User: Which surface of the ArnR1-like winged helix-turn-helix domain-containing protein from unclassified Methanothrix does this antibody Fv cover?

Target: MTPEISLVNSGSRSKRRSEDVIVSQILGICTTGAGKTRILYQANLNSSRVNHFLEKLVKNGLVAETPRGARILYKTTHKGEELKERLDRLQNEMDELHTHLFKAEA

Starting design: VH: QITLKESGPTLVKPTQTLTLTCTFSGFSLSTGGIYVSWIRQPPGKALEWLASIPVYGQETNNPSLKSRLTVTKDTSKNQVVLTMTNMDPVDTATYYCARLDVDDEIDAAFIIWGQGTLVTVSS VL: DIQMTQSPSSLSTSVGDRVTITCRASQDIGDDLAWYQQKPGKAPKLLIYAASSLQSGVASRFSGSGSGTDFTFTISSLQPEDVATYFCQQGYSVHRTFGQGTKLEIK

The two are predicted to dock like this:
């Protein structure tokens, strides 16, 4: 039985990202394998938030852990790549809808 | 052998723009996970992180100084450039560049530093 | 910003004494804490990372401990060459912040 992440679309008025966007970014960063500090920097998160997302992603089989010396390397699984692709498509559709909703001469 | 060296003016006047260059050797920013960071230290005071920059992606800047800082890079010359506008005497400090490798350590710390350059802001 | 508060601000003690310096973070930073030594006119030198891990080439008399908000740096037996300023740095966020330092002197 594979647990499924419940994803919620949320808007950000300026620089804040929805959790769906963060998940897609982490899955992208981990495509070729990444340590926690790389995720921290490239996703612009703190360690607590990185740990939070990684725990869920690993539990749901979206990211795999492998030892790398005294560290852990996080690599996006095939399931994780499929989820990233779906999230990116959904985000594009939401952006398209927002463009039509707010695309006005004023 | 990995080295970093800061260069630029040692004296600037208030309101002027400071431009400092970090020239490094023995590594490339294009090597995965490498960031070059700018850190300053007023005489006798605490270190203050200013910015970090990778070869690809956006720099991260200290939010208290964000409007005054720009960091750019020239990977073909192994250089990173700090530009800081509207200098004030309180900005008098030794400016360091330092290397960060986010793939090489548990939690990134600044292992390799340049020697630093003192910048004095005075009329 | 995560504020890092060190104590004491200065310390004068004798060769061979045990030295203890504390660092407190304004929020839980796990073990994302480093300790540096800085001698006058020199760039900082990393001693301890991940709160308790000794950097390669650093003498074993230096140690670190703690997690969360409270951290301790120890020199088990002070040597003359240990006269310096010591400070902590949080690595919990990309916006690195440093303690104000502890100036260590002999006598």
């Amino acid at each position: 039985m594979t647990p499924e992440i419940s994803l919620v679309n949320s808007g950000s008025r300026s620089k804040r990202r929805s959790e769906d966007v963060i998940v897609s970014q982490i899955l992208g960063i981990c495509t070729t394998g990444a340590g926690k500090t790389r995720i921290l920097y490239q996703a612009n998160l703190n360690s607590s938030r990185v740990n939070h997302f990684l725990e869920k992603l690993v539990k749901n089989g979206l990211v795999a852990e492998t030892p790398r010396g005294a560290r852990i390397l996080y690599k996006t699984t095939h399931k994780g790549e499929e989820l990233k692709e779906r999230l990116d498509r959904l985000q594009n559709e939401m952006d398209e809808l927002h463009t039509h909703l707010f695309k006005a001469e004023a | 052998q990995i080295t970093l060296k800061e260069s630029g003016p040692t004296l600037v006047k208030p309101t002027q723009t400071l431009t400092l260059t970090c020239t490094f050797s023995g590594f490339s920013l294009s090597t995965g996970g490498i960031y070059v960071s700018w850190i300053r230290q007023p005489p006798g005071k605490a270190l203050e992180w200013l910015a970090s920059i990778p070869v690809y992606g956006q720099e991260t800047n200290n939010p208290s100084l964000k409007s005054r800082l720009t960091v750019t890079k020239d990977t073909s010359k192994n250089q990173v450039v700090l530009t800081m506008t509207n200098m004030d005497p309180v900005d008098t400090a030794t400016y360091y560049c330092a290397r960060l490798d986010v793939d090489d350590e548990i939690d990134a710390a600044f292992i390799i530093w340049g020697q630093g350059t003192l910048v004095t802001v005075s009329s | 910003d995560i504020q890092m508060t060190q104590s004491p601000s200065s310390l004068s003690t004798s060769v061979g004494d045990r030295v203890t310096i504390t660092c407190r973070a304004s929020q839980d930073i796990g073990d994302d804490l480093a300790w540096y030594q800085q001698k006058p006119g020199k760039a900082p030198k990393l001693l301890i990372y991940a709160a308790s891990s000794l950097q390669s080439g650093v003498a074993s008399r230096f140690s670190g401990s703690g997690s969360g908000t409270d951290f301790t740096f120890t020199i088990s037996s002070l040597q003359p060459e240990d006269v310096a300023t010591y400070f902590c740095q949080q690595g919990y966020s990309v916006h690195r912040t440093f303690g104000q330092g502890t100036k260590l002197e002999i006598k």

Model: It covers a largely helical patch made up of target T37, R38, L40 and Y41, along with N46, S47 and S48. The patch offers an aromatic ring, a positive charge and several small polar groups. Binder residues are marked HC for heavy chain or LC for light chain, and numbering is sequential along each chain. All structures and binding effects here are computed predictions, with no experimental measurements behind them.

User: What happens in the first step, HC G32A + HC V102N + LC Y92R?

Model: HC G32 grazes target R38, and HC V102 rests against T37, R38 and Y41. LC Y92 lies along target N46, S47 and S48, hydrogen bonding to S47. The variant is predicted to bind far more weakly than the start, and it cannot be placed reliably. Lost packing at HC 102 or LC 92 is plausible, but no replacement can be singled out.

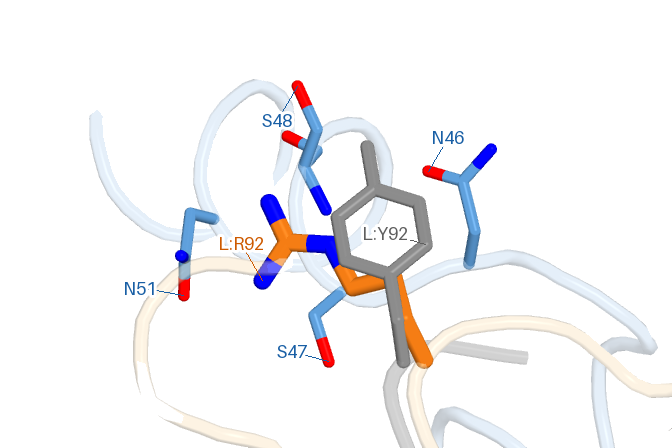
LC Y92R is laid onto the earlier pose near target N46, S47, S48 and N51, with the old side chain gray, the new one orange and target residues blue. Dashes in these pictures mark polar contacts in a single prediction; only those that persist from model to model count as bonds in the text.

User: What about LC D32N on the starting design?

Model: LC D32 hydrogen bonds to target S47. Predicted affinity decreases sharply, so the start is retained. No dependable pose emerges, but since asparagine has nearly the shape of aspartate, the charged acceptor probably matters in this setting.

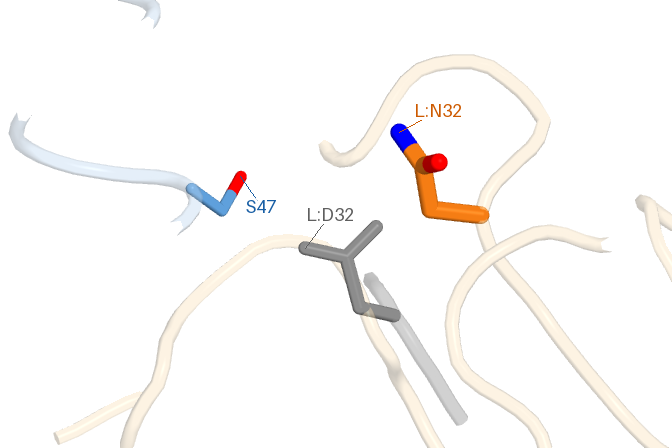
LC D32N is shown beside target S47.

User: And HC L100F + LC Y92K?

Model: HC L100 sits against target Y41, while LC Y92 covers the stretch around S47. The pair is predicted to be strongly deleterious and is dropped. Its binding geometry is uncertain. Phenylalanine may crowd target Y41, or lysine may be a poor substitute for the flat tyrosine ring.

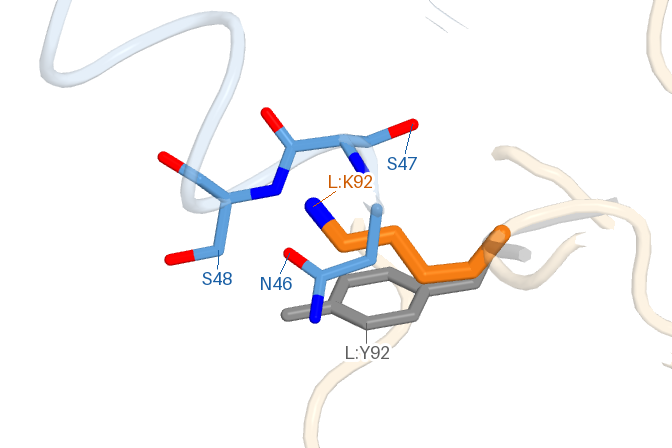
LC Y92K is overlaid on the earlier pose by target N46, S47 and S48.

User: How does LC R96P fare?

Model: LC R96, in CDR-L3, leans on target Y41 and hydrogen bonds to it. The variant is predicted to bind more tightly and becomes the best design so far.

Proline only brushes target Y41, and the binder shifts. HC D104 now meets target A34 and R38 and hydrogen bonds to the G35 backbone. In exchange, target R38 loses its HC D103 salt bridge and HC V102 contact, and LC Y92 loses a backbone hydrogen bond to target S47. Removing the long arginine probably allows a better overall fit.

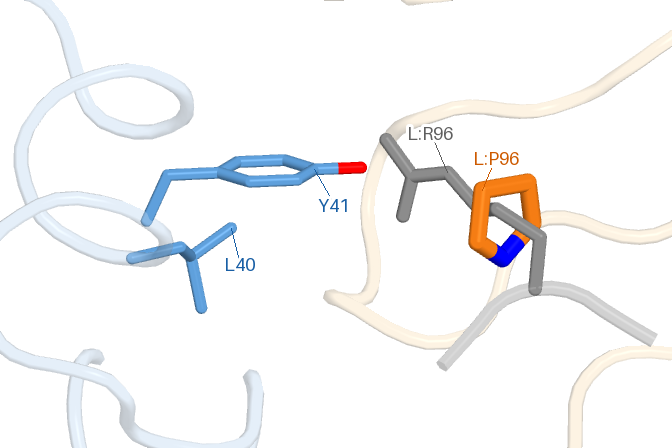
LC R96P appears with target L40 and Y41.

User: From there, what does LC P96E do?

Model: LC P96 has just that light contact with target Y41. Glutamate underperforms badly in silico, so proline stays. There is no trustworthy pose to inspect, though both charged residues ranking below proline suggests that a compact, uncharged one suits this spot.

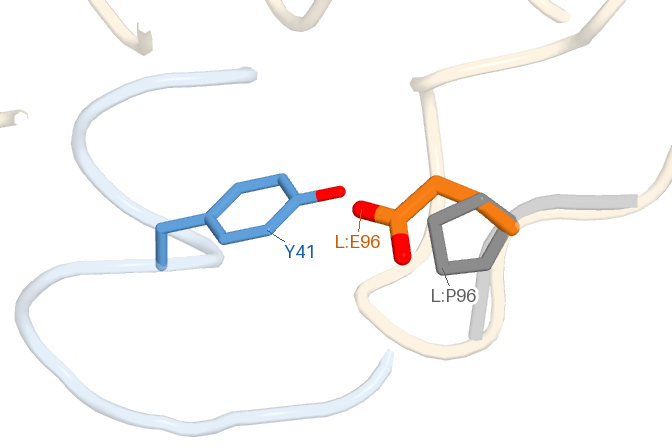
LC P96E is placed on the earlier pose next to target Y41.

User: What comes of HC D107G + LC Y92N + LC V94P?

Model: In the current pose, HC D107 contacts target T37 and forms a salt bridge with R71. LC Y92 lies against target K36, L40 and S47, and LC V94 against Y41. Predicted affinity increases, and all three replacements carry forward.

LC P94 nestles against target L40, N44 and L45, LC N92 hydrogen bonds to S47, and HC G107 hardly reaches T37 or R71. Hydrogen bonds from LC Q27 to target S47 and from the LC G91 backbone to Y41 disappear. The proline's packing may outweigh these losses, but its effect is not isolated.

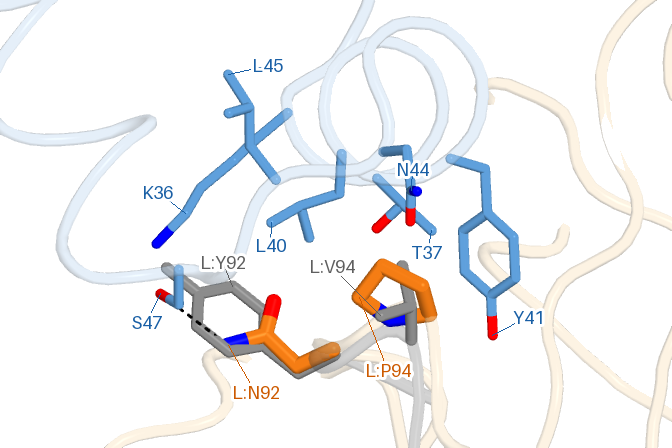
LC V94P + LC Y92N is shown among target K36, T37, L40, Y41, N44, L45 and S47.

User: What about HC G107D + LC D32N?

Model: HC G107 skims target T37 and R71, and LC D32 now hydrogen bonds to T37. This step is predicted to be beneficial, giving a new best design so far.

The restored HC D107 hydrogen bonds to target T37 and pairs with the charge of R71, while LC N32 keeps the bond to T37. The LC G91 backbone regains target Y41, although HC D104 loses a salt bridge to R38. LC D32N, unfavorable alone on the start, may be tolerated because its partner has changed, or the aspartate may mask its cost.

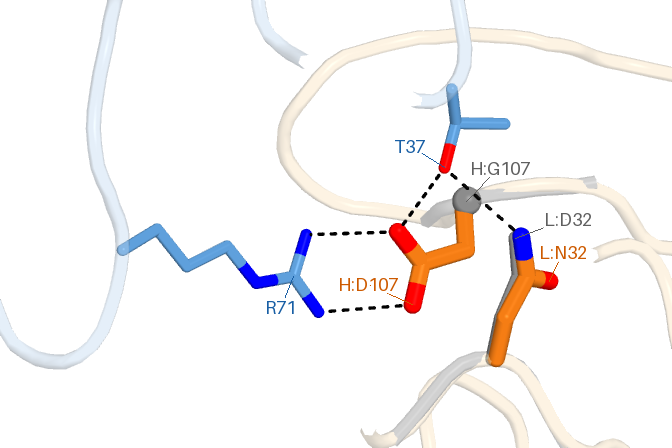
HC G107D + LC D32N is shown with target T37 and R71, the old binder laid onto the new pose.

User: How about HC Q58H + LC S93D?

Model: HC Q58 has no lasting target contact, and LC S93 hydrogen bonds to target Y41 through its backbone. The pair is predicted to be neutral and is not adopted. HC H58 reaches target R13, LC D93 keeps the backbone bond and adds N46, and LC P94 gains Y41. These additions apparently count for little, and a backbone bond can survive a change of side chain.

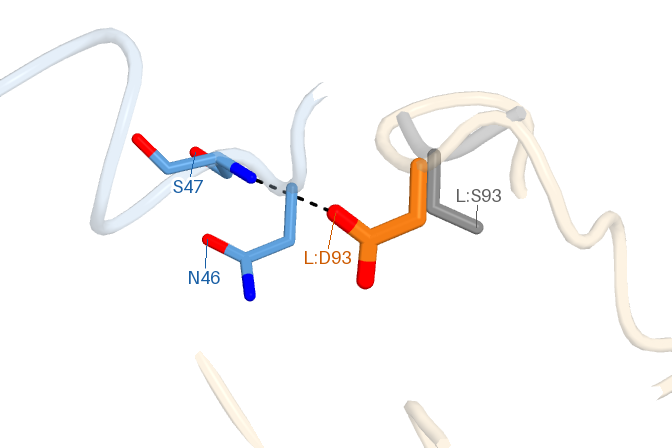
LC S93D is drawn near target N46 and S47.

User: What is the effect of HC I106W + LC G91F?

Model: HC I106 does not consistently touch the target, while the LC G91 backbone bonds to target Y41. The variant is predicted to bind more weakly and is set aside.

LC F91 presses against target Y41 in place of the hydrogen bond, and HC A108 loses contact with that ring. HC W106 only grazes target R71, and HC D104 trades its backbone bond to R71 for contacts with A34, G35 and R38. The added bulk may disturb the fit around both Y41 and R71.

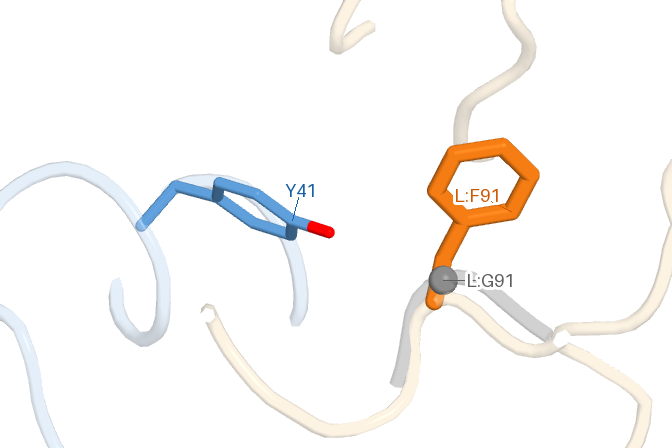
LC G91F is shown next to target Y41.

User: And HC E59V + LC N92V?

Model: HC E59 lacks a stable target partner, and LC N92 now lightly touches target L40 and S47. Predicted affinity decreases greatly, so neither is kept. The valines' contacts resemble those of the old residues, and LC P94 loses target N44. That small difference does not explain so large a drop.

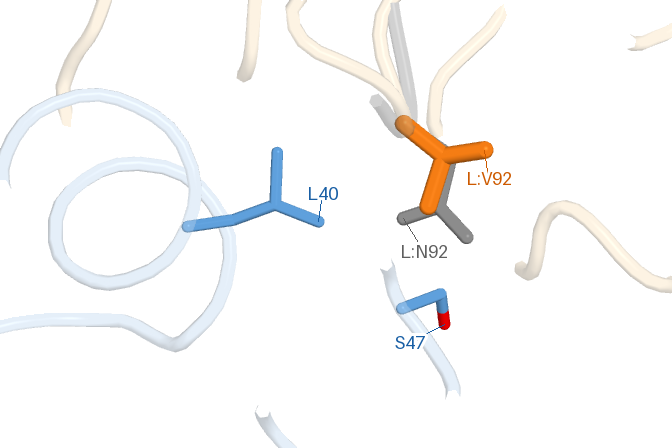
LC N92V appears beside target L40 and S47.

User: What does HC Q58S + HC D107V + LC N92L do?

Model: HC Q58 has no regular partner, HC D107 bonds to target T37 and R71, and LC N92 brushes L40 and S47. The combination underperforms by a wide margin in silico and is discarded.

HC S58 meets target R13 and LC L92 meets L40, but HC V107 scarcely reaches T37 or R71. LC P94 exchanges target N44 and L45 for Y41. Losing the aspartate's polar bonds and the proline's loop contacts could both contribute.

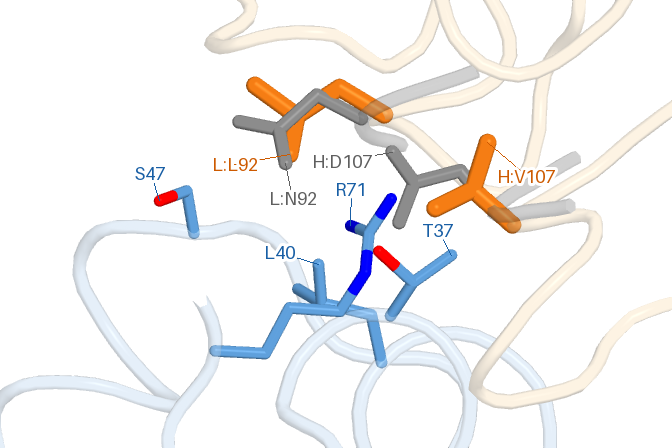
LC N92L + HC D107V is shown with target T37, L40, S47 and R71.

User: How does HC V102I + LC G91S compare?

Model: HC V102 rests on target T37, R38 and Y41, and LC G91 makes its backbone bond to Y41. This step is predicted to be highly deleterious, leaving the best design so far unchanged.

HC I102 loses target T37, and LC S91 has only glancing contact with T37, L40 and Y41. HC D104 gains a salt bridge to target R38, and HC D107 settles against T37. Both replacements add bulk, possibly where there is little room.

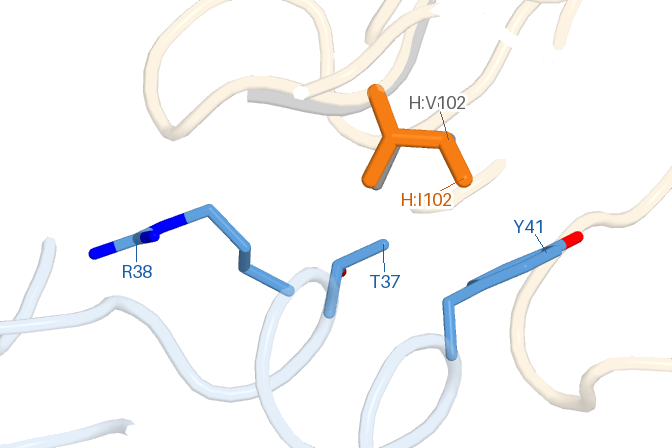
HC V102I is drawn with target T37, R38 and Y41.

User: What about LC G91E alone?

Model: The glycine's contact is again the backbone bond to target Y41. The variant is predicted to bind much more weakly and is rejected, with no reliable pose. Every variant that replaces this glycine ranks lower, which suggests that its backbone geometry or lack of a side chain matters.

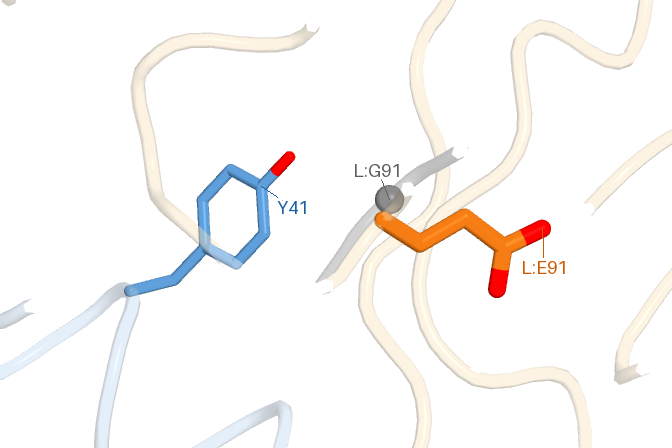
LC G91E is shown by target Y41.

User: And HC D107W?

Model: HC D107 has a hydrogen bond to target T37 and a salt bridge to R71. Predicted affinity decreases steeply, so aspartate remains.

Tryptophan merely skims target T37, and CDR-H3 contacts rearrange. HC E105 picks up contacts with target T37 and R71, HC D104 leaves R71 and L73 for a salt bridge with R38, and HC V102 loses R38. A bulky ring seems unable to stand in for a small acid between a hydroxyl and a positive charge.

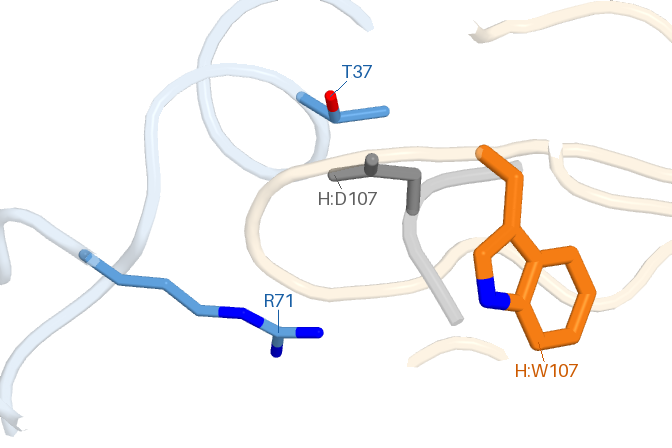
HC D107W appears with target T37 and R71.

User: What happens with HC E105P + LC D31Y?

Model: Both old residues engage target R71, HC E105 by a backbone hydrogen bond and LC D31 by a salt bridge. The pair outperforms the best design so far in silico and takes its place.

LC Y31 lies against target R71 and hydrogen bonds to it, while HC P105 hardly touches it. Target R38 gains a salt bridge with HC D103 and a backbone-to-backbone bond with HC V102, which loses T37. HC D104 now rests on target R71, giving up its backbone bond there and its L73 contact. Tyrosine may suit arginine's flat face, and proline may stiffen the loop, but their shares cannot be separated.

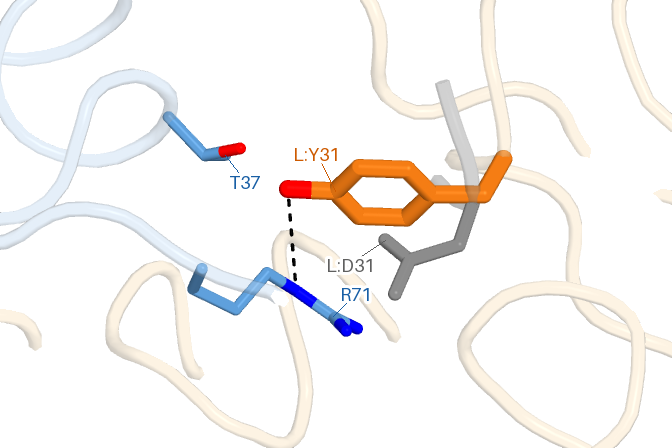
LC D31Y is shown near target T37 and R71.

User: How does HC V102I + HC I106T fare?

Model: HC V102 contacts target R38 and Y41 and bonds to the R38 backbone, while HC I106 has no persistent contact. The variant is predicted to bind far more weakly and is not kept.

HC I102 retains those contacts and adds target T37 and Q42, and HC T106 remains unengaged. However, the hydrogen bonds from LC Y31 to target R71 and LC G91 to Y41 vanish. Isoleucine may push its neighbors out of position, though it is never tested alone.

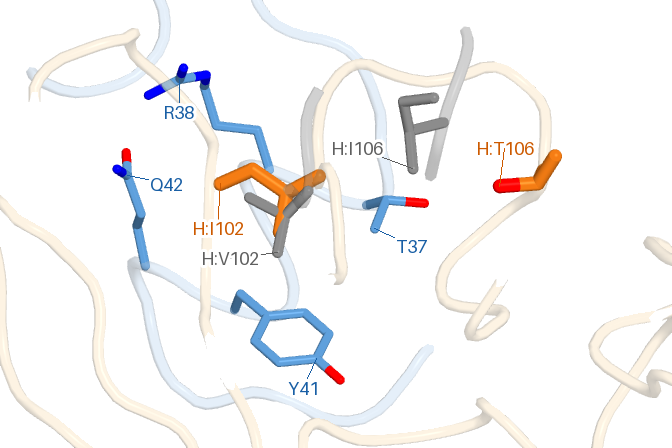
HC V102I + HC I106T is drawn with target T37, R38, Y41 and Q42.

User: Which design is best overall?

Model: It is the one carrying HC E105P + LC D31Y + LC D32N + LC Y92N + LC V94P + LC R96P. It is predicted to bind far more tightly than the start, with a confidently modelled interface.

Final design: VH: QITLKESGPTLVKPTQTLTLTCTFSGFSLSTGGIYVSWIRQPPGKALEWLASIPVYGQETNNPSLKSRLTVTKDTSKNQVVLTMTNMDPVDTATYYCARLDVDDPIDAAFIIWGQGTLVTVSS VL: DIQMTQSPSSLSTSVGDRVTITCRASQDIGYNLAWYQQKPGKAPKLLIYAASSLQSGVASRFSGSGSGTDFTFTISSLQPEDVATYFCQQGNSPHPTFGQGTKLEIK

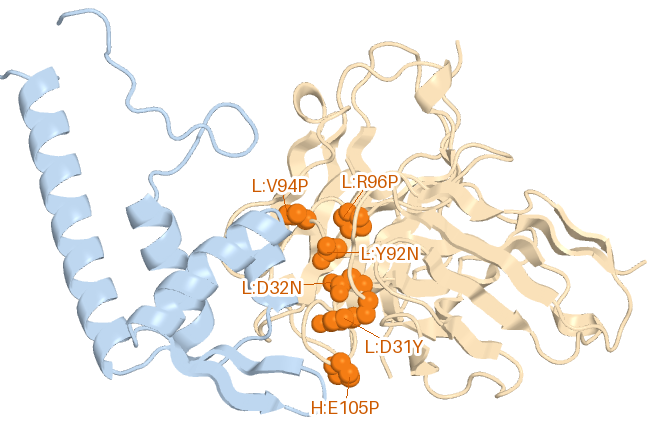
The whole final complex has the target in pale blue and the binder in pale orange, with side chains that differ from the start as orange spheres.

User: So what does this target want from a binder?

Model: The predictions favor enclosing target Y41 with HC Y35 and the aliphatic HC L100, HC V102, HC A108 and LC P96, plus backbone hydrogen bonds from LC G91 and LC S93. Nearby, LC P94 covers target L40, N44 and L45. Among the retained replacements, only LC R96P shows a predicted benefit in isolation.

They also favor short acids facing the target's arginines: HC D103 at R38, and HC D104 and HC D107 at R71, joined by the ring of LC Y31. Target T37 takes small polar partners, HC D107 and LC N32.

They disfavor long charged residues at LC 96, side chains at LC 91 and hydrophobic residues at HC 107. Replacing HC V102 or putting an aliphatic residue at LC 92 also looks unfavorable, though only combinations support this. Extra contacts alone do not ensure higher predicted affinity, especially when they come at the cost of the fit around target Y41 and R71.